# Mutating a nanobody against a Streptomyces TIR domain protein

The starting design was a nanobody that sat with all three of its binding loops against a toll/interleukin-1 receptor (TIR) domain-containing protein from Streptomyces.

Target sequence: MKYFVSYARRDNSSEHLKKIGSFLSLTGHVYIDDLEIHDPSRDRVRTVTDALTQADAFVAVQSPHYLRTEWTRWELARALHGNIQVMALLPNWEFAHWGTRQWPWPFDGSAPAPFPLLNT

Starting nanobody: QVQLQESGGGLVQPGGSLRLSCAASGFTSSKYLAGWFRQAPGKEREFVAASLTSLGFTNYADSVKGRFTISTDNAKNTVYLQMNSLNSGDTAVYYCAAGRDGEDSSSDESEYDYWGQGTQVTVSS

Predicted structure:
């Protein structure tokens, strides 16, 4: 299993990202962009895009700003148009699948509308 | 060590145009946020425009929307601000700013880690 982890940086400290990485590493290989060793001469968008294309699963870390950043919305839109399993990692460390009512709304109520639910 | 240098400021008549340039050196991240801010005499510095450069998202202050365009030339490591239909309210020192790990085309100054020295734009008849 190759995981691509998508997250709002403002909601997730490096320490929390390491915990997510350790958890997912029990069942596969994990791409977390801020924890990767990057070649500064390479285009980071291409690096992220290549990692997403090679992944078997897209893991959206549910947090207050996940649906409110241009990066996370771009990554999620790309995953949804690709042939990849899309799931959320909830604060209780459980998974929710794309289109369920378990996708969080931002707590303050100013968020974009939730993604359309799949009939599950 | 990222360094930003603005150029292209000057004196212009109302209705005129200028293009500001911001040359970045030491820049090594393609996940960067580029921005323009301005400060008029006696006023607080205000947001003008931003680009989440790698993804191409842009954001503009309402006062400049439709008149100003932020753009980038990745081959030259340069960010531009095209300013059209200038008026006396646009007179200010313009600052280029960059954020290394931007998540969106933010108007929040705290998202910007590096700042240029500024270039003066004066609009006078």
């Amino acid at each position: 299993m190759k995981y691509f982890v998508s997250y709002a940086r403002r909601d997730n400290s490096s320490e929390h990202l390491k915990k997510i990485g350790s958890f997912l590493s029990l069942t596969g290989h994990v791409y977390i962009d801020d924890l990767e060793i990057h070649d500064p001469s390479r285009d980071r968008v291409r690096t992220v895009t290549d990692a997403l294309t090679q992944a078997d699963a897209f893991v959206a870390v549910q947090s207050p700003h996940y649906l409110r950043t241009e990066w996370t919305r771009w990554e999620l839109a790309r995953a949804l148009h690709g042939n990849i399993q899309v799931m959320a990692l909830l604060p209780n460390w459980e998974f929710a699948h794309w289109g369920t009512r378990q996708w969080p709304w931002p707590f303050d109520g100013s968020a974009p509308a939730p993604f359309p639910l799949l009939n599950t | 060590q990222v360094q930003l240098q603005e150029s292209g400021g000057g004196l212009v008549q109302p209705g005129g145009s200028l293009r500001l340039s911001c040359a970045a050196s030491g820049f090594t991240s393609s996940k960067y946020l580029a921005g323009w801010f301005r400060q008029a005499p006696g006023k607080e510095r205000e947001f003008v425009a931003a680009s989440l450069t790698s993804l191409g998202f842009t954001n503009y202050a309402d006062s400049v929307k439709g008149r100003f365009t932020i753009s980038t030339d990745n081959a030259k490591n340069t960010v531009y601000l095209q300013m059209n239909s200038l008026n006396s309210g646009d007179t200010a020192v313009y600052y280029c700013a960059a954020g290394r790990d931007g998540e969106d085309s933010s108007s929040d100054e705290s998202e910007y880690d590096y700042w240029g020295q500024g270039t003066q734009v004066t609009v006078s008849s």

Every structure and binding outcome here was computed, not measured. Residues are numbered sequentially along each chain, not by an antibody scheme.

In the binder's CDR1, S30 hydrogen-bonded to target D43, while K31 lay near target R9 and R44. In CDR2, L55 rested on the target's V45, W71 and W74, and F57 leaned on its E70. In CDR3, E103 hydrogen-bonded to the target backbone at R9, R10, E70 and W71, and D104 formed a salt bridge with target R10.

Each mutant was built from, and compared with, the best design so far, called the reference.

## T28S/K31E/F57T

The predicted effect of T28S/K31E/F57T on binding was strongly favorable. Binder K31 had formed a salt bridge with target D33, but its positive charge sat close to the target's R9 and R44. E31 removed that likely repulsion and hydrogen-bonded to the R44 backbone, although it now lay near the target's acidic D43.

T57 added a hydrogen bond to target E70 that phenylalanine's ring could not make, and touched target F115. Position 28 still only grazed target P40. Nearby, binder S54 gained packing against target R44 and a hydrogen bond to W71. No single mutation could be credited, and all three were carried into the new reference.

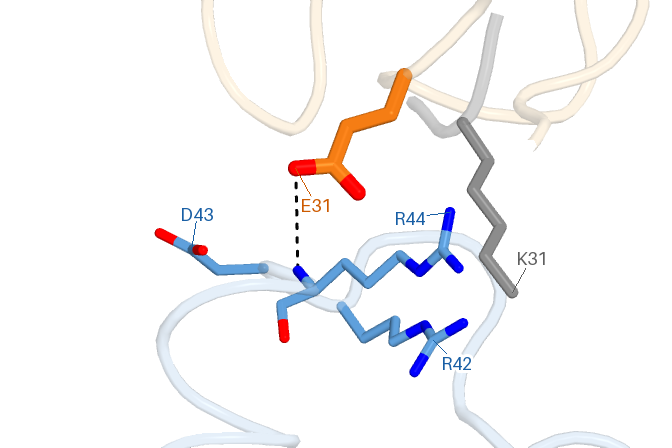
K31E beside target R42, D43 and R44, with the old binder overlaid on the new pose, the old side chain gray, the new one orange and target residues blue. Each close-up shows one of several predicted models, with close polar atoms joined by dashes; only those that persist from model to model count as bonds in the text.

## E31I/L55F/T57F

For the E31I/L55F/T57F mutant, predicted binding deteriorated sharply. The model could not place this nanobody with confidence, leaving only the old contacts to reason from. Positions 31 and 57 lost their polar side chains, and a rigid ring replaced the leucine that had fitted against target E70, W71 and W74.

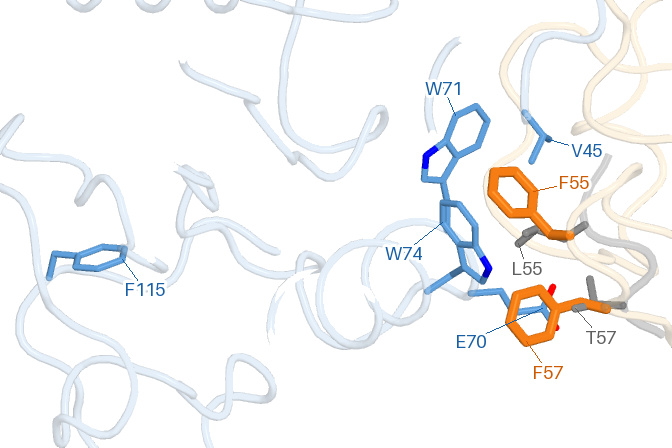
L55F and T57F with target V45, E70, W71, W74 and F115.

## S28T/L52F

According to the prediction, S28T/L52F bound the target worse than the reference. Binder L52 had only brushed target E70 and W71, whereas F52 packed against W71. However, binder S54 lost its contacts with target R44 and W71, and binder D101 lost a salt bridge to R44. T28 had no stable contact. The new ring may have gained its packing at the expense of more useful interactions.

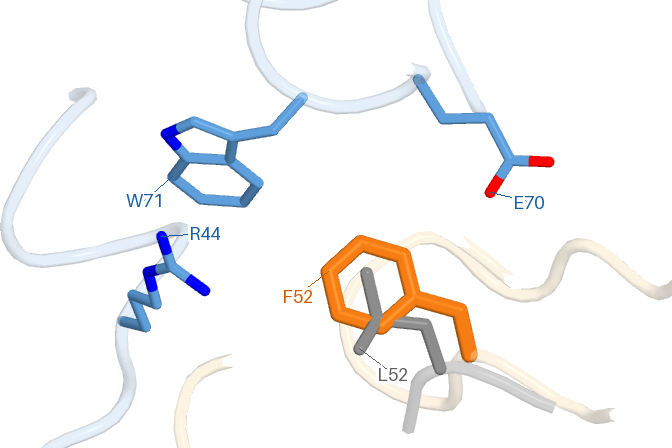
L52F with target R44, E70 and W71.

## S54A/G102I/S105W

From what the model said, S54A/G102I/S105W likely diminished binding greatly, and no reliable pose emerged. The mutations removed the serine hydroxyls that had bonded to target W71 and E70. They also put a branched side chain on binder position 102, whose backbone had bonded to target R44. Lost hydrogen bonds and crowding were both plausible causes.

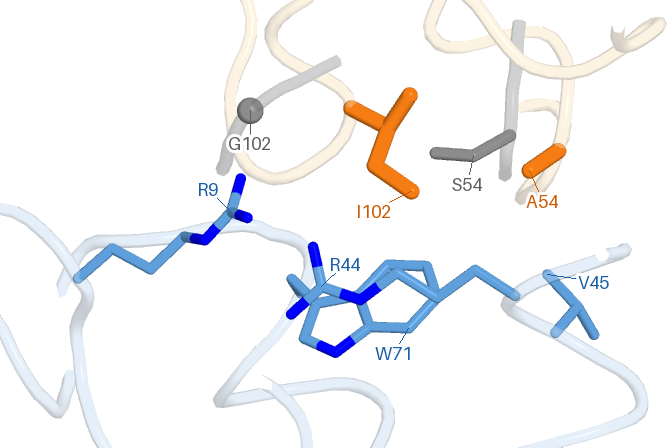
S54A and G102I with target R9, R44, V45 and W71.

## A34V/T57F/G102P

The computed effect of A34V/T57F/G102P was severely detrimental. F57 still touched target E70 but lacked threonine's hydrogen bond. P102 bonded through its backbone to target R44 and now W71, while position 34 stayed off the interface. Binder S54 lost its hold on R44 and W71, and L55 slipped off E70, suggesting that CDR2 as a whole sat less well.

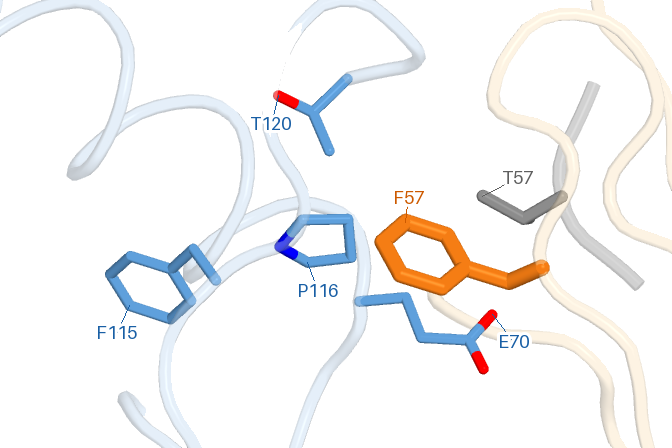
T57F with target E70, F115, P116 and T120.

## L55Y/D101I

For L55Y/D101I, modelled binding fell steeply, with no trustworthy placement. Isoleucine could not replace the salt bridge from binder D101 to target R44, and tyrosine may have been too large for leucine's place against target W71 and W74.

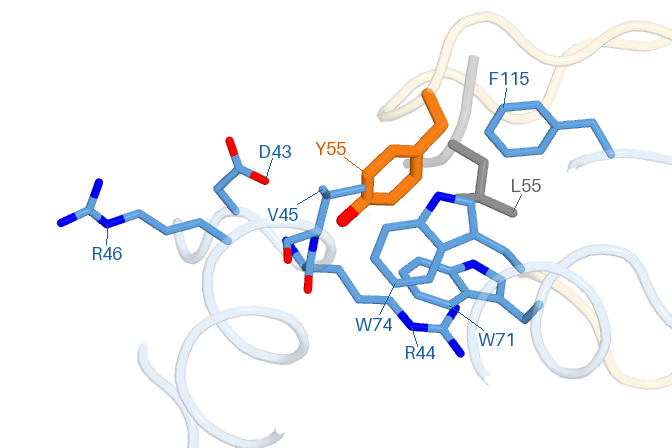
L55Y overlaid on the reference pose, with target residues including V45, W71 and W74.

## E31Y/S105N

The prediction had E31Y/S105N binding far worse than the reference, in an uncertain position. Binder E31 had hydrogen-bonded to the backbone of target R44, and S105 to target E70. Both replacements can form hydrogen bonds, but their different size and shape may have put the polar groups out of line.

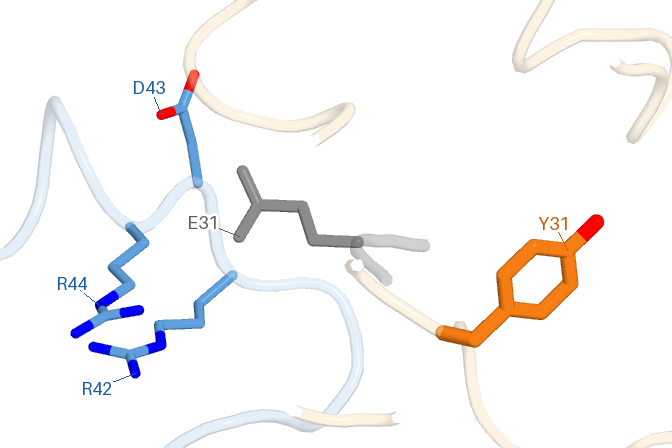
E31Y overlaid on the reference pose, beside target R42, D43 and R44.

## S30F/D104R

Going by the model, S30F/D104R likely weakened binding a great deal. No dependable complex was found. Binder D104 had paired with target R10, so arginine would be expected to turn an attraction into a repulsion. S30 had only skimmed the target's P40 to R42 loop, though a bulky ring there could also have hurt.

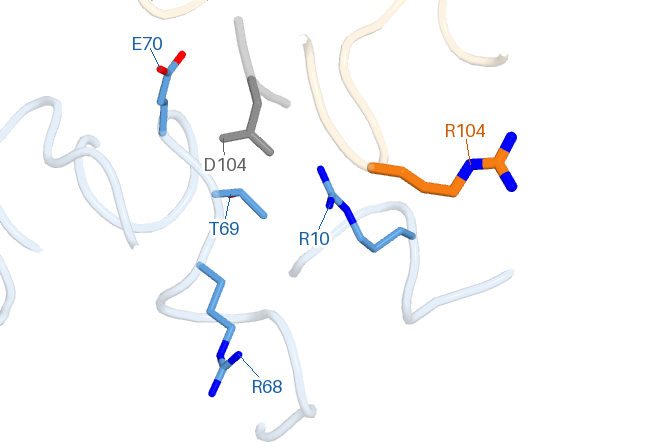
D104R overlaid on the reference pose, beside target R10, R68, T69 and E70.

## S29G/L55F

The effect of S29G/L55F on predicted binding was highly unfavorable, and the pose was unresolved. Binder S29 had hardly touched target P40, so suspicion fell on the larger ring at 55, facing target W71 and W74. Glycine might also have loosened CDR1.

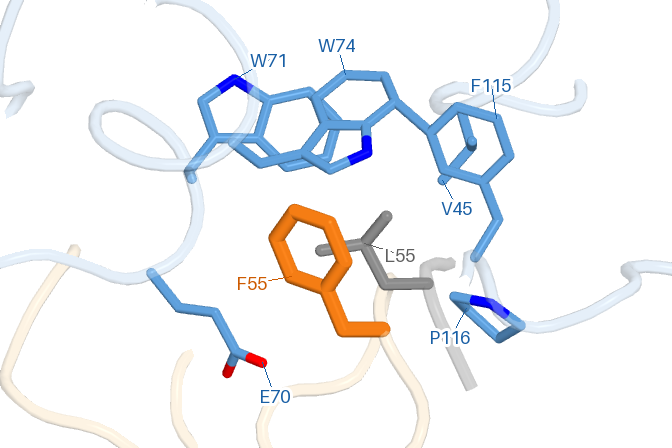
L55F with target V45, E70, W71, W74, F115 and P116.

## S29T/S54W

For the S29T/S54W mutant, binding was predicted to deteriorate badly, with no convincing pose. S29T was a modest change at the rim. Binder S54, however, had tucked against target R44 while bonding to W71, a spot that probably had no room for tryptophan.

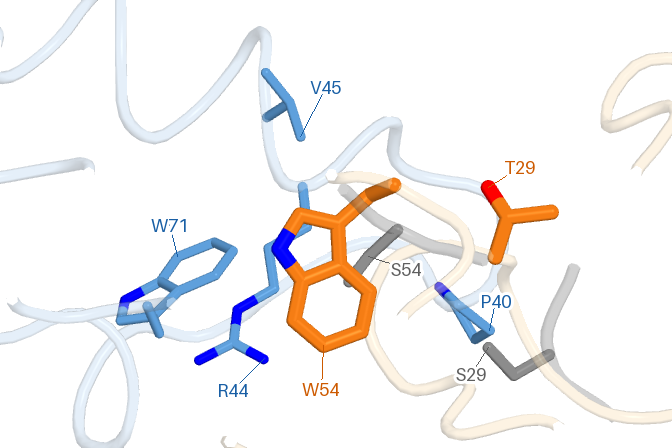
S54W and S29T with target P40, R44, V45 and W71.

## L55F/G102P

According to the prediction, L55F/G102P bound much more poorly than the reference and could not be reliably positioned. It altered both the leucine against target W71 and W74 and the glycine bonded to target R44. Proline had kept that backbone bond in A34V/T57F/G102P, which hinted that F55 contributed to losing the pose, without clearing proline of harm.

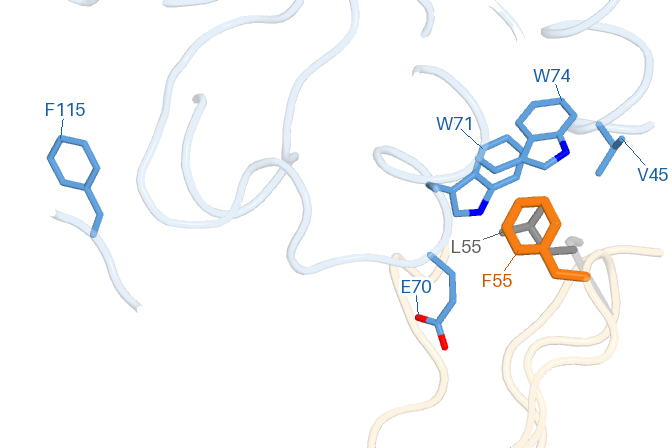
L55F with target V45, E70, W71, W74 and F115.

## S29M/L52G/G102L

The model indicated that S29M/L52G/G102L likely cut binding substantially, and it offered no firm pose. Binder S29 and L52 had made only glancing contacts, which explained little. Leucine at 102 may have hindered the backbone's approach to target R44, and glycine at 52 may have left CDR2 less supported.

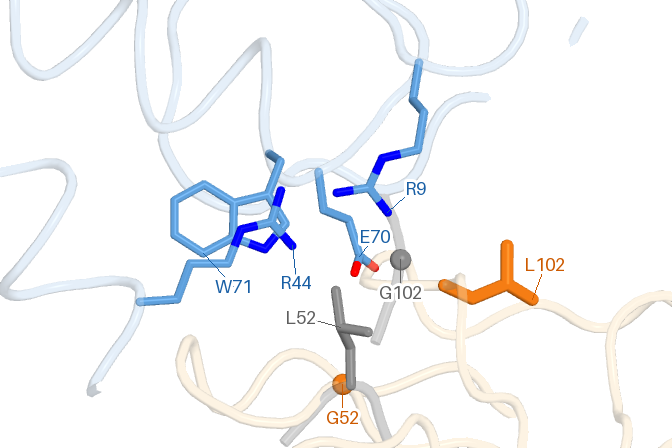
G102L and L52G overlaid on the reference pose, with target R9, R44, E70 and W71.

## S29D/D104N

The predicted effect of S29D/D104N on binding was favorable. Binder D104 had formed a salt bridge with target R10, but also sat near the negative charge of target E70. Neutral N104 gave up both, kept the packing on target T69 and E70 and the bond to the E70 backbone, and added a hydrogen bond to the backbone of target R68.

Asparagine has nearly aspartate's shape but can donate hydrogen bonds, which plausibly suited this site. D29 made no lasting contact, although an indirect contribution could not be excluded. Both mutations were carried into the new reference.

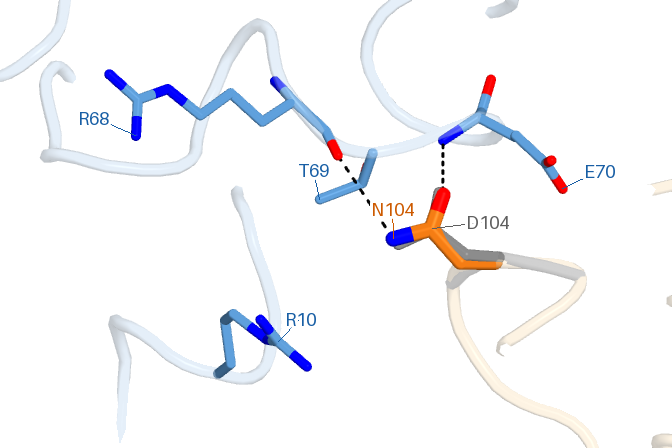
D104N with target R10, R68, T69 and E70.

## E31Q/G102Y

For E31Q/G102Y, computed binding worsened markedly. Locally, the changes looked attractive: Q31 replaced a like-charge pairing with a hydrogen bond to target D43, and Y102 packed against target R9 and R44. Binder D101 even gained a salt bridge to target R10.

Yet the backbone bonds from binder 102 to R44 and from D101 to R9 disappeared, as did the contacts of binder S54 with target R44 and W71. The tyrosine may have wedged the surfaces apart, though its effect was not isolated.

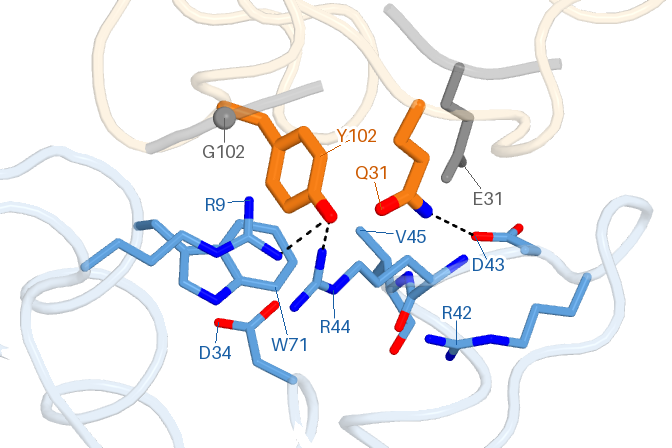
E31Q and G102Y with target residues including R9, D43, R44 and W71.

## S54G/L55I/G102D

The prediction put S54G/L55I/G102D far below the reference in binding, with no settled pose. Glycine removed the hydroxyl that had bonded to target W71, and isoleucine changed the shape presented to target W71 and W74. Aspartate at 102 might seem a natural partner for target R44, but any attraction was not enough to rescue this combination.

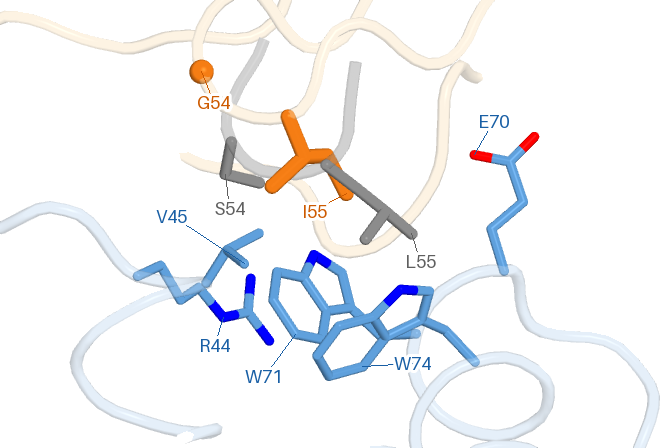
L55I and S54G overlaid on the reference pose, with target R44, V45, E70, W71 and W74.

## The final design and what the target wants

The best design was T28S/S29D/K31E/F57T/D104N, predicted to bind far better than the starting nanobody, with a confidently modelled interface.

Final sequence: QVQLQESGGGLVQPGGSLRLSCAASGFSDSEYLAGWFRQAPGKEREFVAASLTSLGTTNYADSVKGRFTISTDNAKNTVYLQMNSLNSGDTAVYYCAAGRDGENSSSDESEYDYWGQGTQVTVSS

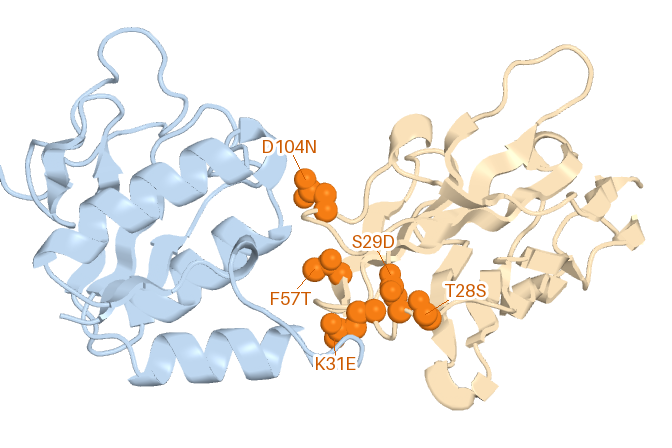
The whole final complex, with the target pale blue, the binder pale orange and the side chains that differ from the start as orange spheres.

The predictions favored a close, mostly polar fit around the target's R9, R10, R44, E70 and W71. Because mutations always came in groups, preferences at single positions remain inferences.

In the binder's CDR1, they favored glutamate over lysine at 31, near the target's arginines. In CDR2, they favored small hydroxyl side chains at 54 and 57, bonding to target W71 and E70 respectively, with leucine at 55 against the target's tryptophans.

In CDR3, they favored an acid at 101 for target R44, glycine at 102 for a close backbone approach, and a neutral amide at 104 beside target E70. Binder S105 also bonded to E70. Binder E103 gripped the target backbone and E111 paired with target R10, though neither was ever mutated.

The predictions disfavored combinations that added bulk at binder positions 54 or 102, aromatic rings at 52, 55 or 57, or positive charge at 104. Extra packing did not pay when the existing hydrogen bonds were lost along the way.